Biochemist: We have an 83-residue minibinder designed against the human protein Hikeshi.

The target sequence is MFGCLVAGRLVQTAAQQVAEDKFVFDLPDYESINHVVVFMLGTIPFPEGMGGSVYFSYPDSNGMPVWQLLGFVTNGKPSAIFKISGLKSGEGSQHPFGAMNIVRTPSVAQIGISVELLDSMAQQTPVGNAAVSSVDSFTQFTQKMLDNFYNFASSFAVSQAQMTPSPSEMFIPANVVLKWYENFQRRLAQNPLFW

The starting binder is SPIQEEFEKLMERAEWHFEWAEKYYELGDKEYALLFFEFAARLFRKAAELAKKNNDPESYKEAIEYAEEAQKYAEEIQKELEK

Structure prediction before any mutation:
């Protein structure tokens, strides 16, 4: 099964399954989104000889869906980051979602994942691909993901008095998370490629 | 001819994947580099089959040589990922 992450938002792990081999995530307020991460959740691989084609869909000026191939996820590449900011004015492409009646609103885009044969995937060419500098985009996405992680983890911070002891549970002081966040953020600002 | 046109489209698409595989490798994304080299190899082999069907041994040889080159890079990257 799949996950979808946008910096500054909660991870989506409950794709709408619109067919046996097709999955969709809604992206509200898509015009504010620059990057999206698509990844495989569990340990169950794609069947042999298969992978996932990842599409981005947004409504055009008439409210009709425009689908664009972003790229792929496979057993050998189980997660990928896609830049979508440049795609919002692009042209549509051939896609497998055409006959499906998927409800849309004017400000909601979608990520579509189609499980397909690798031979079929190889015949497709992604749009909006790697001609854009990935260093600046990766640094900005990483910063937003770290902000999201810090805010999420901090919301679970508890005092020692509130905890019931469990042999399998470990705790971290909340200030350790903040300190790590500040150090990592500083290093990124000094050298976006330190990683 | 329709067969020759399809051959040329496959060769162009395969070359596109090959070039992006090299770029992903330079960027350090070995997993995507591997995937795109494998896609290039698949497309070059499909192009070779069309050249064979069209009785064009020079195009067949060219496509197979590119397929083997793409496969060689894919195998080298696979070994790097297994370390």
């Amino acid at each position: 099964m799949f996950g979808c992450l946008v910096a500054g938002r909660l991870v989506q792990t409950a794709a709408q399954q619109v067919a046996e081999d097709k999955f969709v995530f809604d992206l509200p307020d898509y015009e504010s989104i620059n990057h999206v991460v698509v990844f495989m959740l569990g340990t169950i691989p794609f069947p042999e000889g298969m992978g996932g084609s990842v599409y981005f869909s947004y409504p055009d000026s008439n409210g009709m869906p425009v689908w664009q191939l972003l790229g792929f996820v496979t057993n050998g590449k189980p997660s990928a980051i896609f830049k979508i900011s440049g795609l919002k004015s692009g042209e549509g492409s051939q896609h497998p979602f055409g006959a499906m009646n998927i409800v849309r609103t004017p400000s909601v885009a979608q990520i579509g994942i189609s499980v397909e044969l690798l031979d079929s995937m190889a015949q497709q060419t992604p749009v909006g691909n790697a001609a854009v500098s990935s260093v600046d985009s990766f640094t900005q996405f990483t910063q937003k993901m770290l902000d999201n992680f810090y805010n999420f983890a901090s919301s679970f911070a508890v005092s020692q008095a509130q905890m019931t002891p469990s042999p399998s549970e470990m705790f971290i002081p909340a200030n350790v998370v903040l300190k790590w966040y500040e150090n990592f953020q500083r290093r990124l600002a000094q050298n976006p490629l330190f990683w | 001819s329709p067969i020759q046109e399809e051959f040329e489209k496959l060769m162009e698409r395969a070359e596109w994947h090959f070039e992006w595989a090299e770029k992903y490798y330079e960027l350090g994304d070995k997993e995507y580099a591997l995937l795109f080299f494998e896609f290039a190899a698949r497309l070059f082999r499909k192009a070779a089959e069309l050249a064979k069907k069209n009785n064009d041994p020079e195009s067949y040889k060219e496509a197979i040589e590119y397929a083997e080159e793409a496969q060689k890079y894919a195998e080298e990257i696979q070994k790097e990922l297994e370390k």

How does it sit on the target?

Structural biologist: Every structure and effect on binding here comes from computation rather than measurement. On binder helix 1, R13 and H17 hydrogen-bond to the backbone of target Q123 and Q124, respectively, W16 lies against target T125 and P126, and W20 meets target A130 and A131.

On helix 2, Y32, L35, F36 and F39 gather around target F72, and L43 rests on target A122 and Q123. Salt bridges join R42 to target D119, and D29, in the binder's connecting loop, to target K77. Each trial mutates the best binder so far, the incumbent, and is compared with it.

Biochemist: What happens with F39K, on helix 2?

Structural biologist: Predicted affinity falls sharply. The phenylalanine sits among target F72, L118, M121 and A122, whereas the lysine variant cannot be placed reliably. A charge is probably a poor substitute for a ring in so hydrophobic a patch. The starting design remains the incumbent.

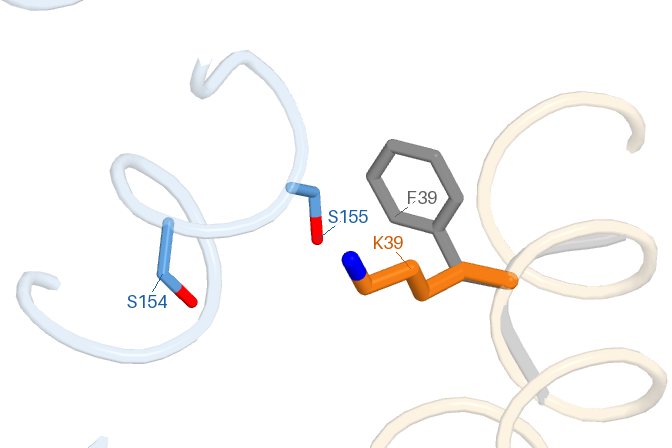
F39K near target S154 and S155, with the old binder laid onto the new pose, the old side chain gray, the new one orange and target residues blue. Each close-up shows one of several predicted models, with close polar atoms joined by dashes; the discussion ignores those that don't recur across predictions.

Biochemist: What about W16Y with H17N, on helix 1?

Structural biologist: The pair is predicted to be slightly beneficial and is carried forward. Tyrosine keeps the contact with target T125 but loses target P126, and the hydrogen bond from position 17 moves along the target backbone from Q124 to A122. R13 gains a hydrogen bond to target T125, and E31 a salt bridge to target K77. These polar gains may offset the smaller ring, but neither mutation can be credited alone.

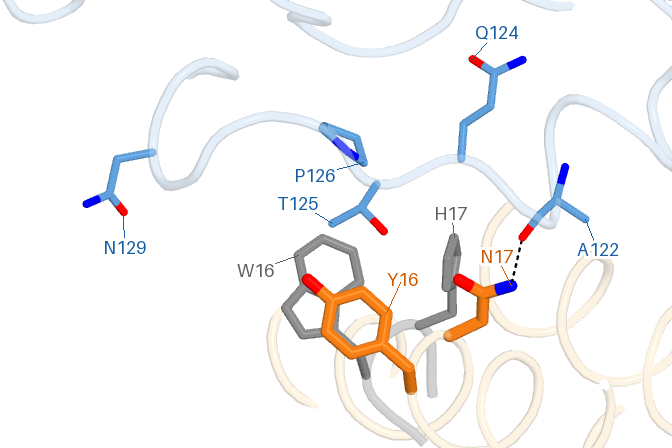
W16Y and H17N beside target A122, Q124, T125, P126 and N129.

Biochemist: And lengthening that asparagine, with N17Q?

Structural biologist: That variant is predicted to bind more weakly, so N17 stays. Its pose is uncertain, but the extra methylene may leave the amide badly placed for the bond asparagine makes to the backbone of target A122.

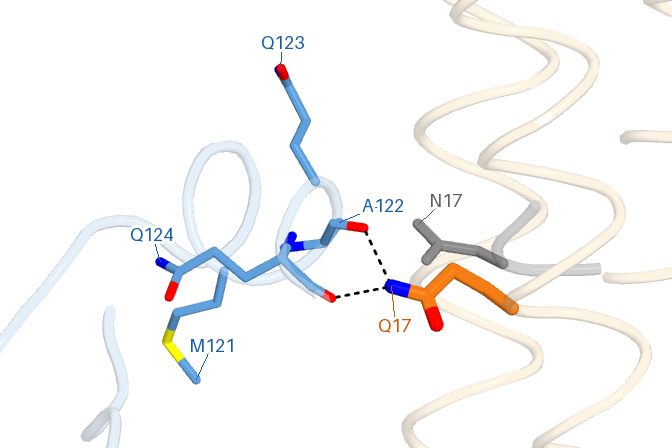
N17Q with target M121, A122, Q123 and Q124.

Biochemist: How does the trial of Y16N and N17E go?

Structural biologist: It is predicted to be strongly deleterious, and the incumbent stands. No dependable binding geometry emerges. It removes the ring lying on target T125 and replaces the amide bonded to target A122 with a carboxylate, which cannot donate a hydrogen bond. Either could be costly.

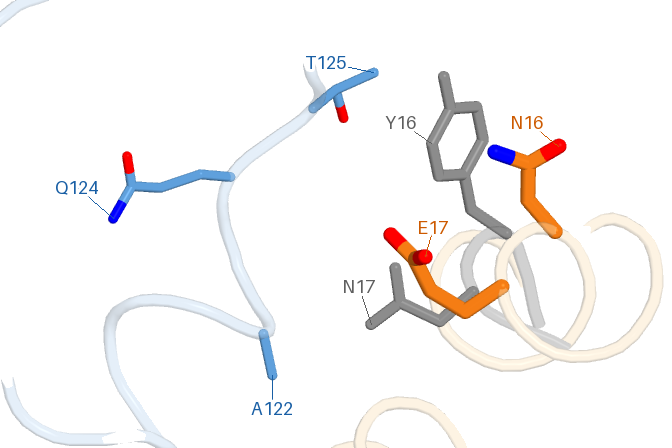
Y16N and N17E near target A122, Q124 and T125.

Biochemist: Earlier on helix 1, what do L10Y and R13Q do?

Structural biologist: Together they are predicted to be neutral, and are not kept. Tyrosine settles against target Q123, which leucine only grazes. Glutamine, like arginine, contacts target Q123 and hydrogen-bonds to target T125, suggesting that the charge is dispensable in this setting. W20 also reaches target G128, and the L27 backbone bonds to target S134, yet these additions bring no net gain.

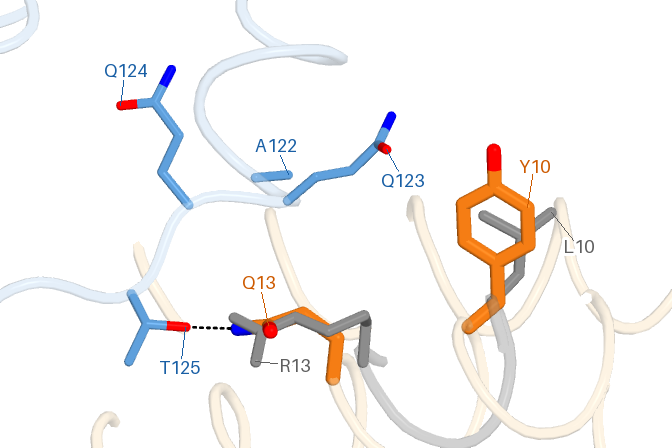
L10Y and R13Q alongside target A122, Q123, Q124 and T125.

Biochemist: Suppose N17Y, F36Y and L43I come together?

Structural biologist: Predicted affinity is about unchanged, as is the choice of incumbent. Y17 spreads across target F72, A122, T125 and P126 and bonds to the backbone of target Q124, while Y16 picks up target P126. Y36 meets target F72 just as phenylalanine does, and I43 holds target A122 but releases target Q123. Other losses, including the salt bridge from E31 to target K77 and R42's contact with target L118, may cancel the gains.

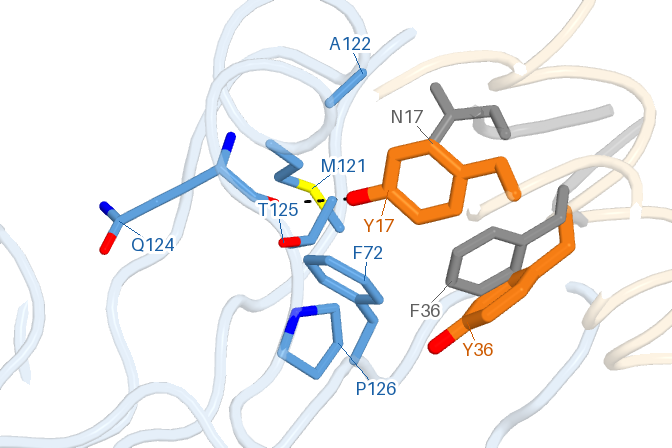
N17Y and F36Y with target F72, M121, A122, Q124, T125 and P126.

Biochemist: And N17Y combined with Y16W and L43V?

Structural biologist: This design is predicted to bind far more tightly and becomes the incumbent. Y17 makes the same broad contacts in place of asparagine's bond to target A122, and the restored tryptophan covers target P126 as well as T125. Valine keeps target A122 but leaves target Q123, to which R13 gains a hydrogen bond while losing its bond to target T125.

The preceding trial also contains Y17, so tyrosine alone does not explain the result. The larger ring at 16, the smaller side chain at 43 and the retained F36 could each matter.

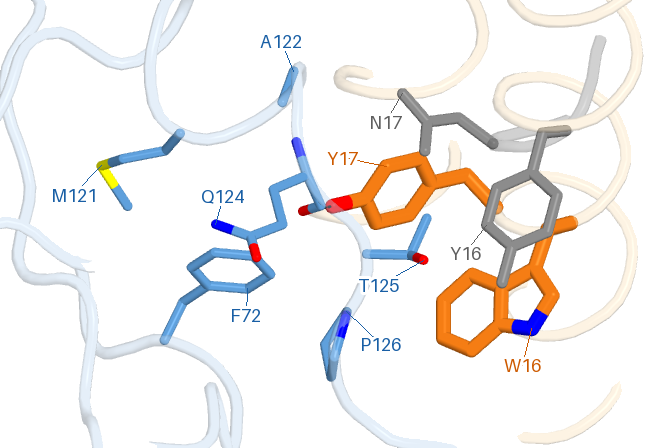
Y16W and N17Y against target F72, M121, A122, Q124, T125 and P126.

Biochemist: What follows from R13H and L35I?

Structural biologist: A large drop in predicted affinity, so both are discarded. In the incumbent, R13 hydrogen-bonds to target Q123 and lies along target T125, while L35 covers target F72 and T74. The variant's placement is unreliable. Histidine may lack the necessary reach, or isoleucine's branching near the backbone may fit the target strand poorly.

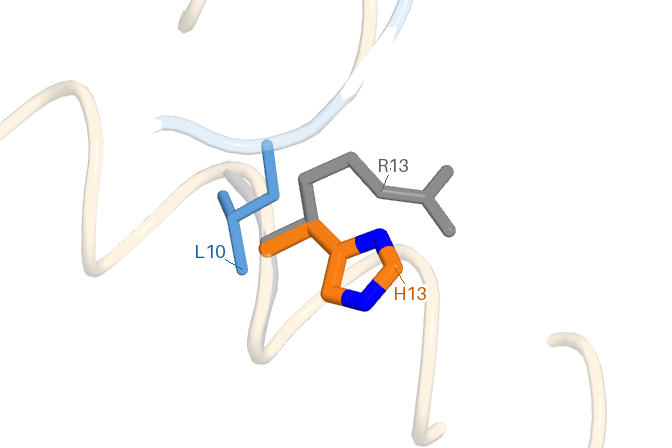
R13H near the target's L10, with the old binder laid onto the new pose.

Biochemist: How about Y17H, K23R, L27W, K30E and F36Y all at once?

Structural biologist: Predicted affinity rises, making this the incumbent. Where L27 has no lasting contact, tryptophan reaches from helix 1 to target A131, V132 and S133. H17 covers less surface than tyrosine but bonds to the target backbone at both A122 and Q124. Y36 stays on target F72, and positions 23 and 30 remain off the interface. Elsewhere, W20 gains target G128 and Y32 gains target A80, while K46 loses a bond to target Q123. The surface under W27 is a plausible contributor, though this trial does not isolate it.

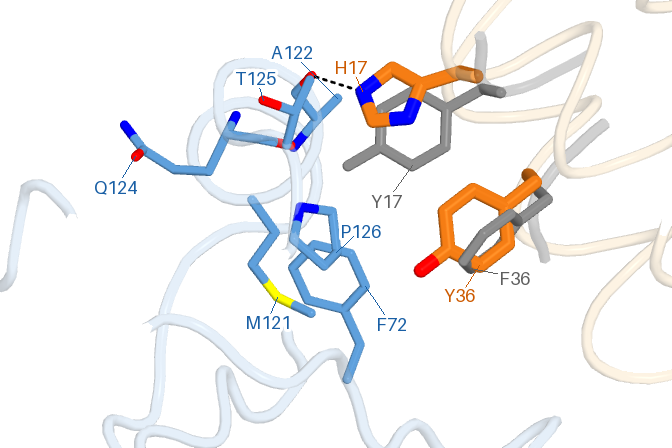
Y17H and F36Y among target F72, M121, A122, Q124, T125 and P126.

Biochemist: What if tyrosine returns, as H17Y, along with E31T?

Structural biologist: That combination is predicted to be deleterious and is dropped. Y17 regains its broad footprint but gives up the backbone bond to target A122. On helix 2, E31 lies against target G76 and K77, whereas the shorter threonine hydrogen-bonds to that lysine and loses the glycine. W20 also loses target G128, although D29 gains target S134. With such mixed changes, the contacts do not single out a cause.

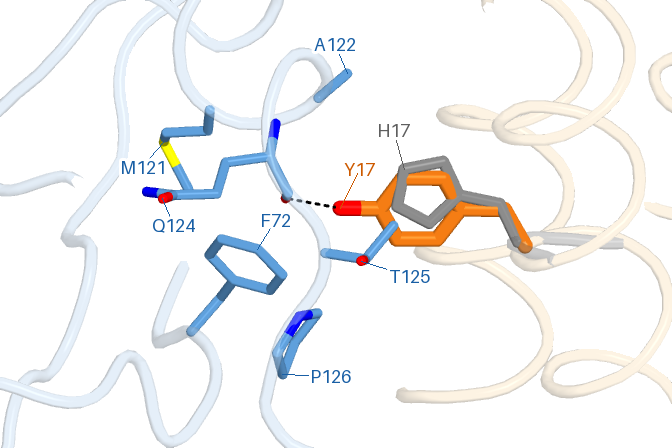
H17Y beside target F72, M121, A122, Q124, T125 and P126.

Biochemist: What is the effect of E26D and E30K?

Structural biologist: Predicted affinity edges up, and both mutations join the incumbent. Neither position engages the target consistently, before or after, so contacts do not explain this small gain.

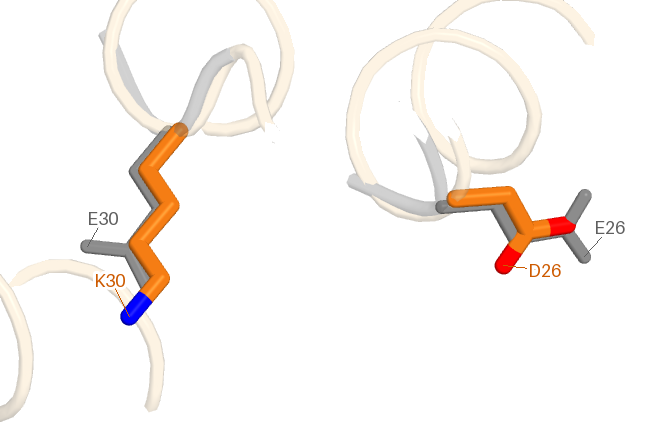
E26D and E30K, with no target residue close enough to be drawn.

Biochemist: And the trial with W20V, Y24M and E31Q?

Structural biologist: It is predicted to bind much more weakly, leaving the incumbent in place. W20 spans target G128 and A131, but valine only brushes the alanine. M24 meets target V132 more fully than tyrosine does, and Q31 keeps target G76 and K77. Meanwhile W16, H17 and W27 lose target P126, T125 and A131, respectively. Removing the large ring may unsettle helix 1 along this target loop, though the other mutations could share the blame.

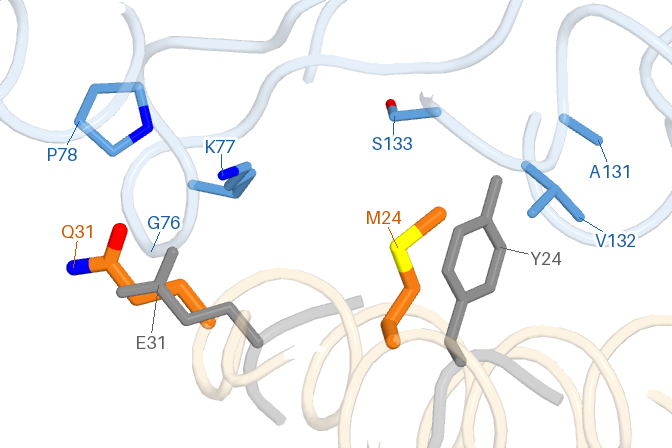
Y24M and E31Q with target G76, K77, P78, A131, V132 and S133.

Biochemist: How does W27I fare on its own?

Structural biologist: Predicted affinity falls, so W27 stays. Both residues bond through their backbone to target S134, but isoleucine leaves target A131 and V132 and lies on target S133, S134 and V135. W20 also loses target G128, and Y32 its packing against target F72. The broad, flat indole seems to suit this loop better than a compact aliphatic group.

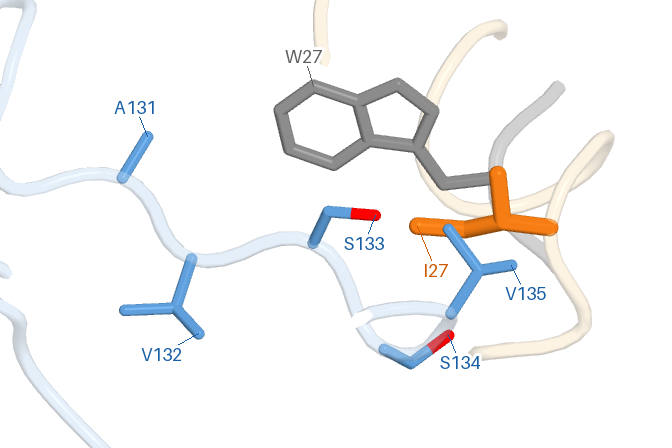
W27I along target A131, V132, S133, S134 and V135.

Biochemist: What about L10M with K46R?

Structural biologist: They are predicted to be neutral and are not adopted. Both original residues merely skim target Q123. Arginine does likewise, and methionine makes no persistent contact, as suits peripheral positions. W27 loses its contact with target A131 and its bond to target S134, without evident cost.

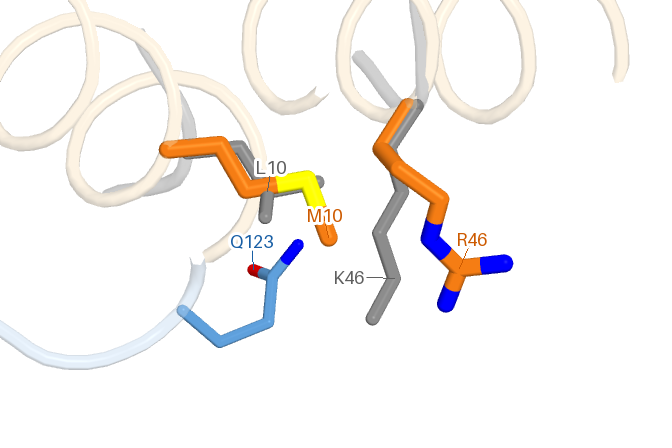
L10M and K46R near target Q123.

Biochemist: Which design is best overall?

Structural biologist: The incumbent from the E26D and E30K trial, which is predicted to bind far more tightly than the start and has a confidently modelled interface. Its net mutations are K23R, E26D, L27W, F36Y and L43V.

Its sequence is SPIQEEFEKLMERAEWHFEWAERYYDWGDKEYALLYFEFAARVFRKAAELAKKNNDPESYKEAIEYAEEAQKYAEEIQKELEK

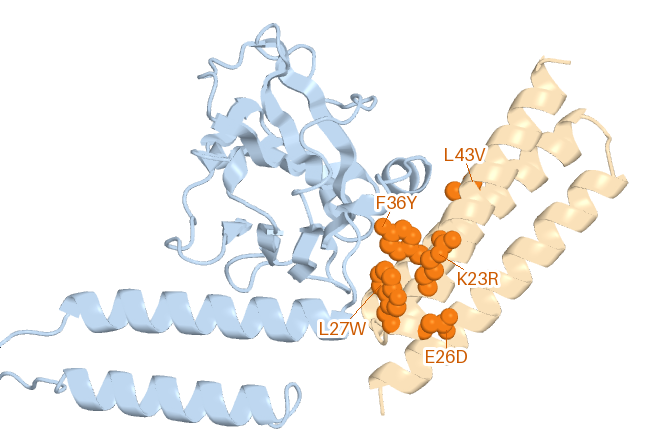
The final complex, with the target pale blue, the binder pale orange and side chains that differ from the start as orange spheres.

Biochemist: So what does this target want from a binder?

Structural biologist: The predictions favor a hydrophobic cluster around target F72, built from Y32, L35, F39 and either phenylalanine or tyrosine at 36. In the best design, a small V43 sits on target A122, while D29 and R42 pair with target K77 and D119.

Along helix 1, they favor large aromatics at 16, 20 and 27, covering the target loop from T125 to S133, with the most direct evidence at 27. Position 13 appears to suit a long hydrogen-bond donor, and 17 a side chain that bonds to the target backbone, with histidine, asparagine or tyrosine serving according to context.

They argue against lysine at 39, glutamine at 17 and isoleucine at 27. Small residues at 16 or 20, glutamate at 17, histidine at 13 and isoleucine at 35 also look risky, though that evidence comes only from combined mutations.